Scientist: The starting design is a minibinder against DksA, a bacterial transcription factor that binds RNA polymerase.

Target: MSPLQLEYFRQQLLQWREDLVEESKQTIENLKDEVRDVGDEAERATRETENSLELRTRDRYRKLISKIDSTLKRVDSGDYGYCVDTGEEIGLDRLSARLTAERTLDAQERWEHLQKQMGD

Starting binder: MSKIEKEIKKLEKKIKILFAIEEILYDAYFDMFDDNSSDSEDFTYETIKKKRKLKKFLFKAFFKTIRLLIKTIKKLKKLKKKLQ

Backbone model:
């Protein structure tokens, strides 16, 4: 992978991360504003619904951002775009369709098959 | 029985539906986001373009659903105050 190609994918990951962070910030602020004004039993059930949505939303954003950060770490270490199992190039087409790919399609299929045998 | 109580039940049902939609959209988006072998072997320019378009749609739809859910809960809170 050339330095120019690597920088292209870095910028795609950074833009994606920024979009998620911005959306998460707006969403969480809106949820917090609605949760603070509660004073009776009927409002308590509604508050529990809001709290559940907030916690689930925070967890989901955290998981997505964590995966982007893990991928950016591979960009910084020079490992991005190479299969973690074989060391072969993953391919620009697969990386363009799935920015977080860690394996060639064949290696990913083999890995999933092995997990299925061990988890079954 | 009251008009306000009927509207409250309507909003509670809508909230349940929105939670189900939100979960479906998140699962679909996460499937396109995370690494897996479900991709087609056919990585043509047209196939990649379609996947990017779908990803953008799911991203927008997911967050739009969350915003609608917040708005609906806000409306429910206001109606419940009127019953007091």
């Amino acid at each position: 992978m050339s330095p120019l190609q690597l920088e292209y994918f870095r910028q795609q990951l950074l833009q994606w991360r920024e979009d998620l962070v911005e959306e998460s910030k707006q969403t969480i602020e809106n949820l917090k504003d609605e949760v603070r004004d509660v004073g009776d039993e009927a409002e308590r059930a509604t508050r529990e619904t809001e709290n559940s949505l907030e916690l689930r939303t925070r967890d989901r954003y955290r998981k997505l951002i964590s995966k982007i950060d893990s991928t950016l770490k591979r960009v910084d270490s020079g490992d991005y775009g190479y299969c973690v199992d074989t060391g072969e190039e993953i391919g620009l087409d697969r990386l363009s369709a799935r920015l977080t790919a860690e394996r060639t399609l064949d290696a990913q299929e083999r890995w999933e098959h092995l997990q299925k045998q061990m988890g079954d | 029985m009251s008009k306000i109580e009927k509207e409250i039940k309507k909003l509670e049902k809508k909230i349940k539906i929105l939670f189900a939609i939100e979960e479906i959209l998140y699962d679909a988006y996460f499937d396109m986001f995370d690494d897996n072998s479900s991709d087609s072997e056919d990585f043509t320019y047209e196939t990649i373009k379609k996947k990017r378009k779908l990803k953008k749609f799911l991203f927008k739809a997911f967050f739009k659903t969350i915003r609608l859910l917040i708005k609906t809960i806000k409306k429910l809170k206001k109606l419940k105050k009127k019953l007091q």

How does it sit?

Colleague: Two binder helices lie against the target's helices, with aromatic side chains around target Trp16, Leu20 and Leu64. The acidic loop between them reaches target Arg94 and Arg98. All the structures and outcomes we discuss come from computation and remain unverified by experiment.

Scientist: Take S37K+S38K+D39W in that loop. Binder Ser37 hydrogen-bonds to target Glu112, Ser38 grazes target Arg98, and Asp39 forms a salt bridge with that arginine.

Colleague: The mutant ranks worse. Lys37 keeps only a backbone bond to target Glu112, Lys38 rests on target Glu109, and Trp39 lies against target Arg98. Losing the charge pair may hurt, though the mutations aren't separated.

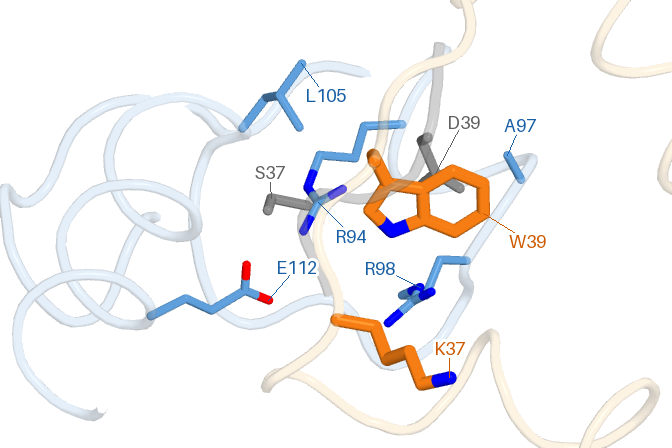
S37K and D39W near target Arg94, Arg98 and Glu112, with old side chains gray, new ones orange and target residues blue. The close-ups each come from a single predicted structure, whose polar contacts are dashed; the discussion ignores those that don't recur across predictions.

Scientist: What about D39N alone, at that same bridge to target Arg98?

Colleague: It ranks far worse, with no reliable placement on the target. Asparagine keeps the size but drops the charge, so the charge probably helps secure the loop.

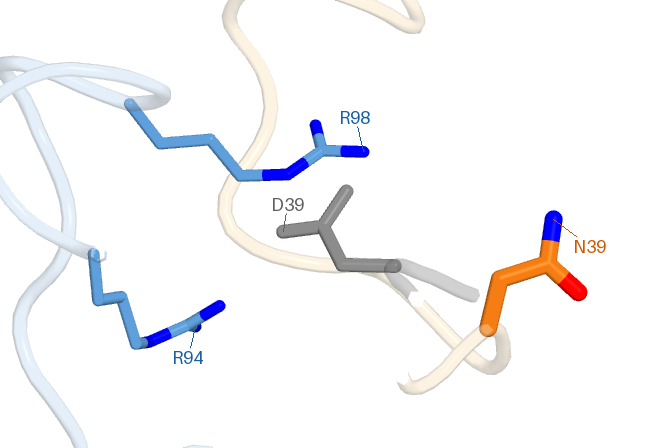
D39N with target Arg94 and Arg98.

Scientist: Consider Y26Q+D35N+R52S. Binder Tyr26 lies against target Arg60 and Leu64, Asp35 pairs with target Arg94, and Arg52 hydrogen-bonds to the backbone of target Ser96.

Colleague: The modelled interface deteriorates sharply, leaving no dependable pose. Both helices and the loop change together, so I can't assign the damage.

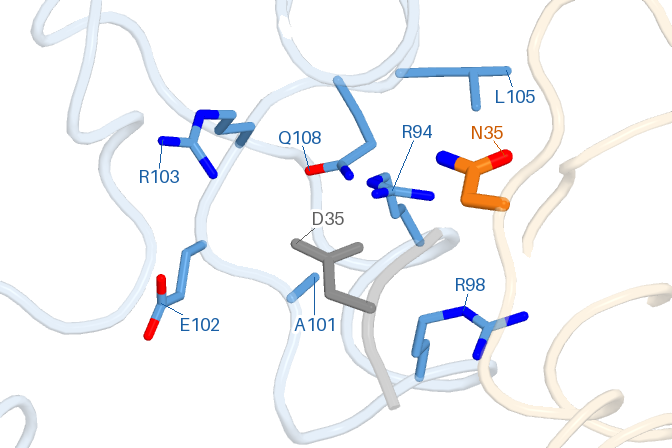
D35N overlaid near target Arg94, Ala101 and Gln108.

Scientist: And D34F+K77D? Binder Asp34 forms a salt bridge with target Lys67, and Lys77, on the second helix, with target Glu50.

Colleague: That is computed to be strongly unfavorable, and the binder's position becomes uncertain. Neither bridge can form, and Asp77 would plausibly be repelled by the target's nearby acids.

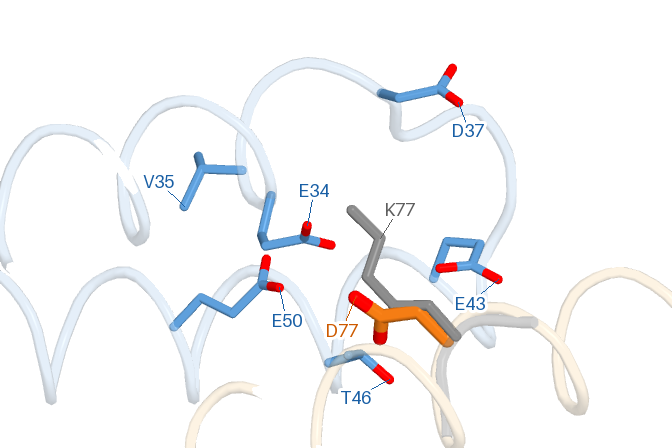
K77D overlaid near target Glu34, Thr46 and Glu50.

Scientist: How does F30W fare? Binder Phe30, on the first helix, rests on target Leu64.

Colleague: It ranks better and replaces the start as the best design so far. Trp30 keeps target Leu64 and also reaches target Lys63, while binder Ile66 picks up target Thr27. The larger ring likely covers more of the leucine and the lysine's hydrocarbon stem.

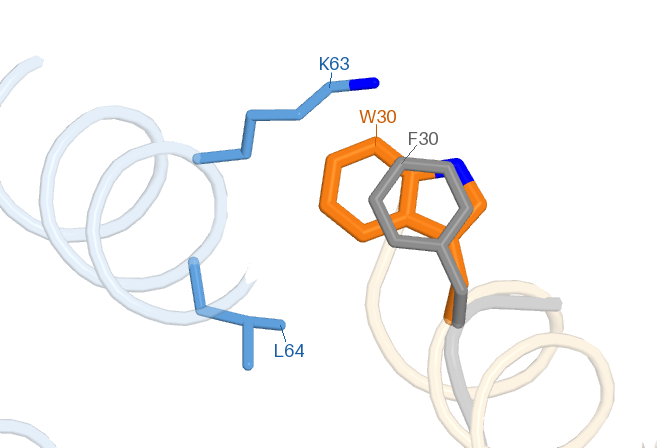
F30W with target Lys63 and Leu64.

Scientist: Now D35G+N36I+F43Y, all in the loop. Binder Asp35 pairs with target Arg94, Asn36 hydrogen-bonds to target Arg98, and Phe43 contacts target Asp93, Arg94 and Ala97.

Colleague: The modelled interface improves, and these mutations join Trp30 in the best design so far. Gly35 makes only glancing contact, Ile36 leans on target Glu112, and Tyr43 keeps the ring's packing while adding a hydrogen bond to target Arg94. That bond or a reshaped loop may offset the lost bridge, but no mutation earns the credit alone.

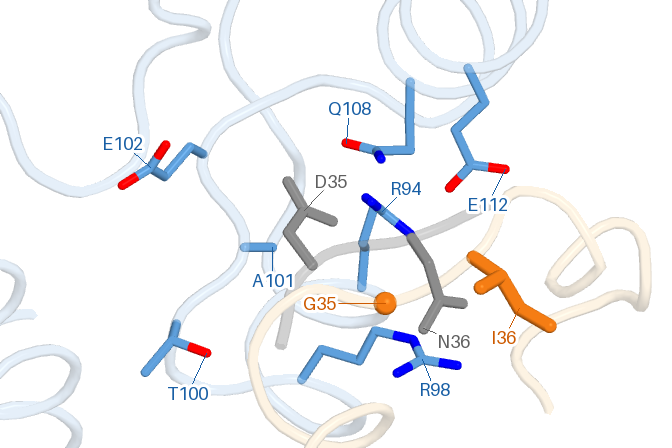
D35G and N36I near target Arg94, Arg98 and Glu112.

Scientist: What happens with D31N+F62V+F63V? Binder Asp31 bonds through its backbone to target Arg98. On the second helix, Phe62 and Phe63 meet target Tyr61, and Phe63 also covers target Leu20 and Glu23.

Colleague: It is expected to be a much weaker binder. The pose moves, and none of the new residues holds a lasting contact. Valines are probably too short to fill the space the rings occupied.

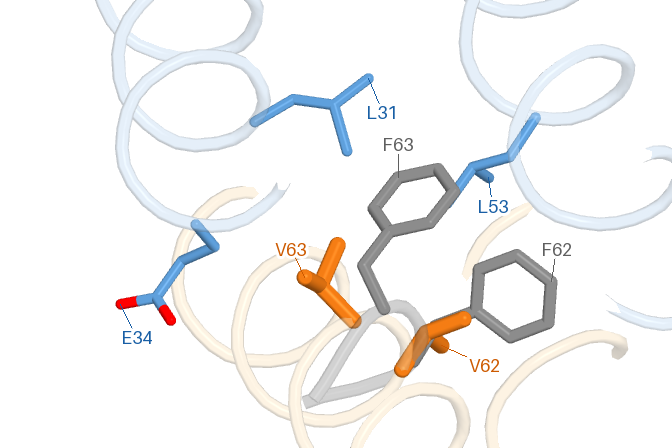
F62V and F63V with target Leu31, Glu34 and Leu53, the old binder overlaid.

Scientist: And S37G? In the best design so far, binder Ser37 has no persistent partner.

Colleague: The ranking is essentially unchanged, so serine stays. Gly37 brushes target Arg98, and binder Asp31 gains a salt bridge to it. The serine side chain seems to contribute little here.

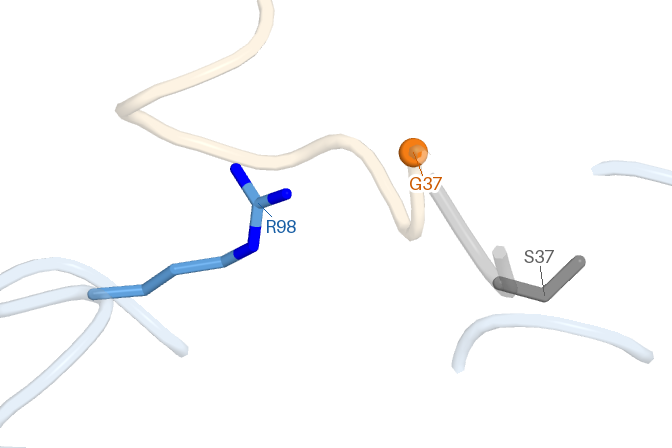
S37G with target Arg98, the old binder overlaid.

Scientist: Take Y26P+Y43R+I48L. Binder Tyr26 covers target Arg60 and Leu64, Tyr43 bonds to target Arg94, and Ile48, on the second helix, touches target Asp93, Ser96 and Ala97.

Colleague: This ranks far worse and finds no convincing pose. Proline could disrupt the first helix, and Arg43 would bring positive charge beside target Arg94. The leucine's own effect is unknown.

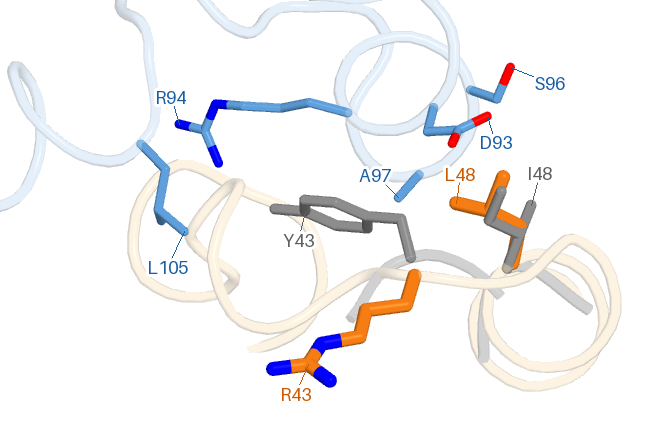
Y43R and I48L overlaid near target Asp93, Arg94 and Ala97.

Scientist: What of S40P+F59Q? Binder Ser40, in the loop, skims target Leu105, and Phe59, on the second helix, rests against target Asp19 and Leu20.

Colleague: The pair is computed to be very unfavorable, with no trustworthy placement. Proline may restrict the loop's shape, but this mutant can't tell us which mutation is responsible.

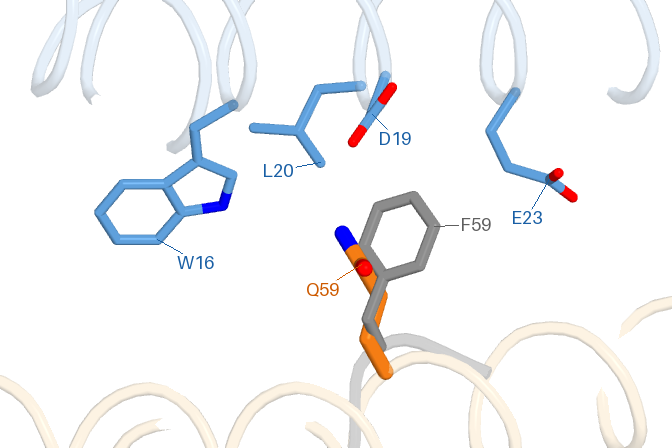
F59Q overlaid near target Trp16, Asp19 and Leu20.

Scientist: Consider D31Y+F33Q+R67K. Binder Asp31 has its backbone bond to target Arg98, and Arg67 pairs with target Glu23. Phe33, ending the first helix, nestles among target Trp16, Leu64, Lys67, Ile68 and Thr100.

Colleague: The modelled interface deteriorates greatly. Tyr31 and binder Lys67 preserve the old interactions, but Gln33 keeps only target Trp16 and a backbone bond to target Thr100. Poor filling of that largely nonpolar pocket is the likeliest cause.

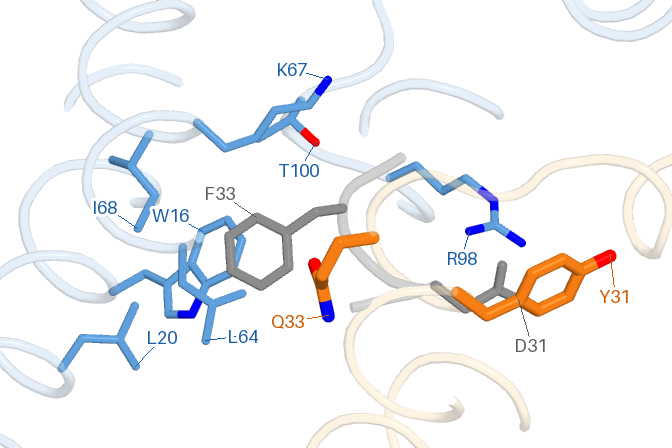
F33Q and D31Y with target Trp16, Leu64, Ile68 and Arg98.

Scientist: How about Y29H+Y43T+K74E? Binder Tyr29, on the first helix, hydrogen-bonds to target Trp16 and touches target Leu20 and Leu64. Tyr43 sits against target Arg94, and Lys74, on the second helix, against target Glu34.

Colleague: A much weaker binder is expected, and no pose is well supported. Both tyrosines shrink and an acid would face an acid; any of these could contribute.

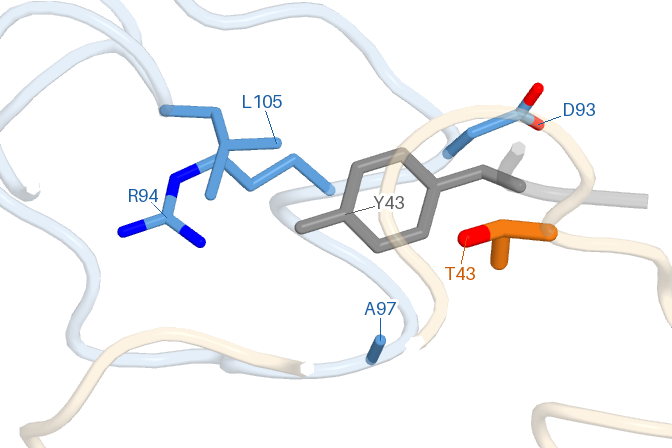
Y43T with target Asp93, Arg94 and Ala97.

Scientist: And F33I+D34M+K55R? Binder Phe33 fills its pocket, Asp34 pairs with target Lys67, and Lys55, on the second helix, lies on target Trp16.

Colleague: It ranks much worse. Ile33 retains most of the pocket but misses target Ile68, Met34 touches target Lys67 without a charge pair, and Arg55 only grazes target Trp16. Binder Asp39 also loses its bridges to target Arg94 and Arg98, so the harm may be spread out.

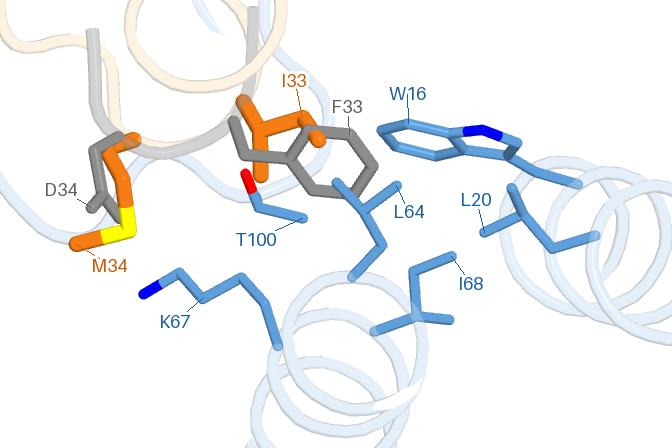
F33I and D34M with target Trp16, Leu64, Lys67 and Ile68.

Scientist: What does Y26F do, where binder Tyr26 lies across target Arg60 and Leu64?

Colleague: The mutant ranks about level, and tyrosine is retained. Phe26 makes the same contacts, suggesting that the ring does the work and the hydroxyl is dispensable.

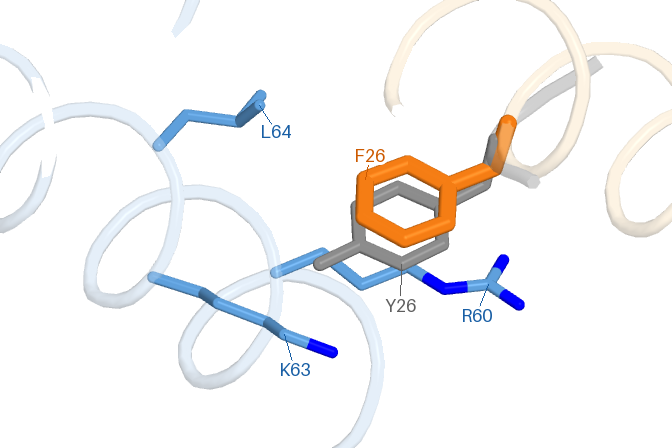
Y26F with target Arg60, Lys63 and Leu64.

Scientist: And F33H, in the pocket binder Phe33 occupies between target Trp16, Leu64 and Ile68?

Colleague: That is computed to be unfavorable. His33 keeps target Trp16 and the backbone bond to target Thr100, but loses target Leu64, Lys67 and Ile68. A smaller, more polar ring apparently suits this pocket less well.

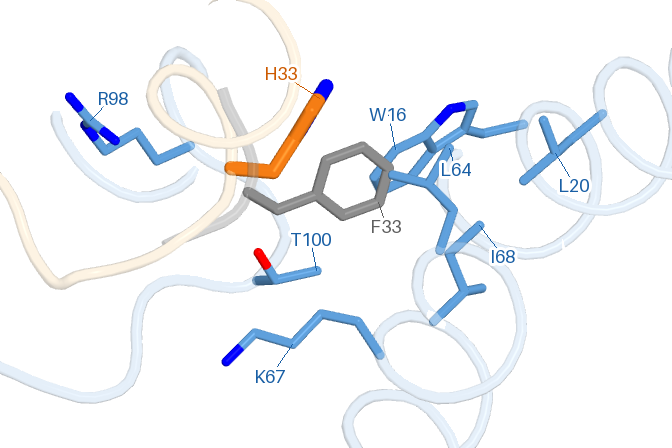
F33H with target Trp16, Leu64, Lys67 and Ile68.

Scientist: Take F33Y+F62I, with binder Phe33 in that pocket and Phe62 against target Tyr61.

Colleague: The ranking is far worse, and the placement becomes unreliable. The pocket may not accommodate a hydroxyl, or isoleucine may be a poor substitute against target Tyr61.

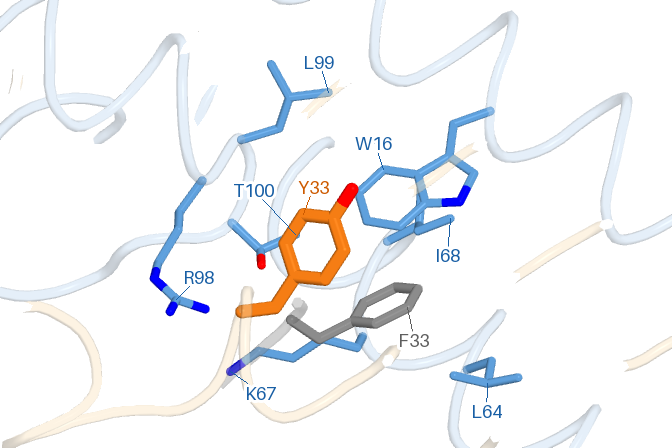
F33Y overlaid near target Trp16, Leu64 and Ile68.

Scientist: What about K55Q+F59Q? Binder Lys55 lies on target Trp16, and Phe59 on target Asp19 and Leu20.

Colleague: It is expected to be a stronger binder and becomes the best design so far. Gln55 still rests on target Trp16, and Gln59 hydrogen-bonds to it. Elsewhere, binder Glu23 gains salt bridges to target Arg56 and Arg60. Polar side chains may suit this edge of the hydrophobic patch. Since F59Q fared badly alongside S40P, either that proline was the problem or Gln59 needs Gln55.

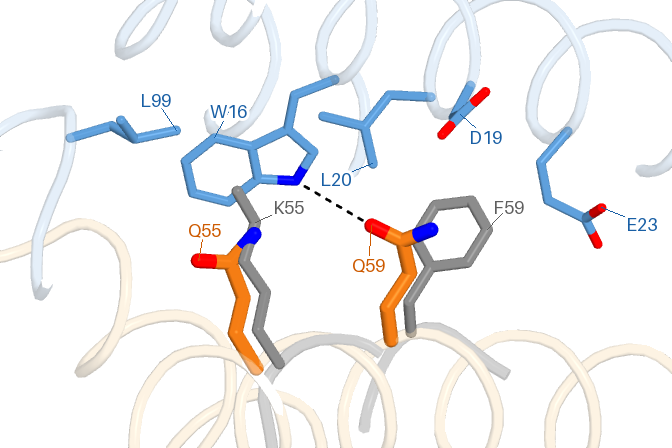
K55Q and F59Q with target Trp16, Asp19 and Leu20.

Scientist: Now Y26I+M32W, on the first helix. Binder Tyr26 covers target Arg60 and Leu64, while Met32 lightly touches target Trp16, Arg98 and Thr100.

Colleague: The modelled interface deteriorates markedly. Ile26 keeps target Arg60 but loses Leu64, and Trp32 settles against target Arg98. Binder Trp30 also loses target Lys67, and Phe62 loses target Tyr61. This fits a need for a ring at binder position 26, though the bulky tryptophan could share the blame.

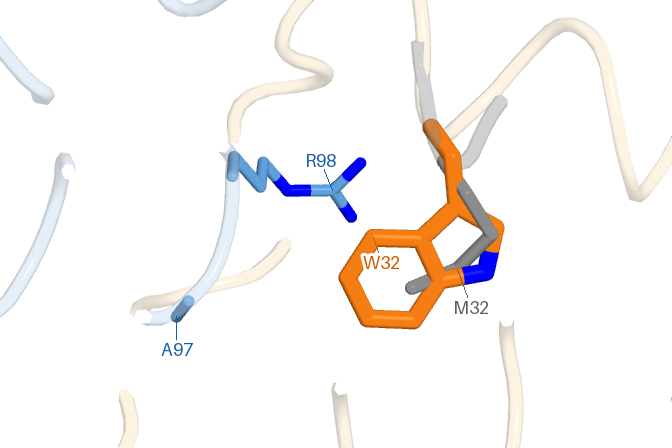
M32W with target Ala97 and Arg98.

Scientist: And E41S+Q55L+L76A? Binder Glu41, in the loop, touches target Leu105 near the like-charged Asp106. Gln55 rests on target Trp16, and Leu76, on the second helix, brushes target Thr46.

Colleague: It ranks far worse, with no dependable pose. The contacts don't explain this well, since removing a charge clash and putting leucine beside tryptophan both look harmless.

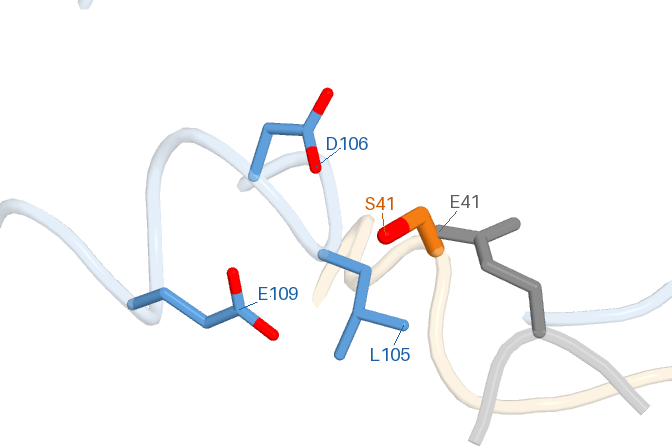
E41S overlaid near target Leu105, Asp106 and Glu109.

Scientist: Which design comes out best overall?

Colleague: The one carrying F30W+D35G+N36I+F43Y+K55Q+F59Q. It ranks far better than the start, and its interface is predicted with confidence.

Final binder: MSKIEKEIKKLEKKIKILFAIEEILYDAYWDMFDGISSDSEDYTYETIKKKRKLQKFLQKAFFKTIRLLIKTIKKLKKLKKKLQ

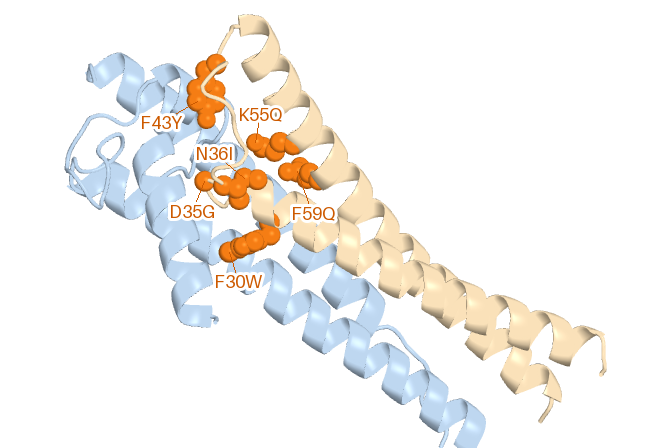
The final complex, with the target pale blue, the binder pale orange and side chains that differ from the start as orange spheres.

Scientist: So what does this target want from a binder?

Colleague: The predictions favor aromatic cover for the patch around target Trp16, Leu20 and Leu64: phenylalanine at binder position 33, tryptophan at 30, and tyrosine or phenylalanine at 26. Binder Tyr29, Phe62 and Phe63 extend that cover, though they are only ever changed in combination. At the patch's edge, glutamines at binder positions 55 and 59 are favored as a pair.

Around it, the predictions favor complementary charges, most clearly binder Asp39 facing target Arg94 and Arg98. The best design also sets its Glu22 and Glu23 against target Arg56 and Arg60, its Arg67 against target Glu23, and its Lys77 against target Glu34 and Glu50. In the loop, Gly35, Ile36 and Tyr43 are favored as a group.

The predictions argue against smaller or more polar residues at binder position 33 and against neutralizing Asp39. With less certainty, since these changes come bundled with others, they also disfavor prolines at binder positions 26 and 40, valines replacing the second helix's rings, and acids facing the target's glutamates.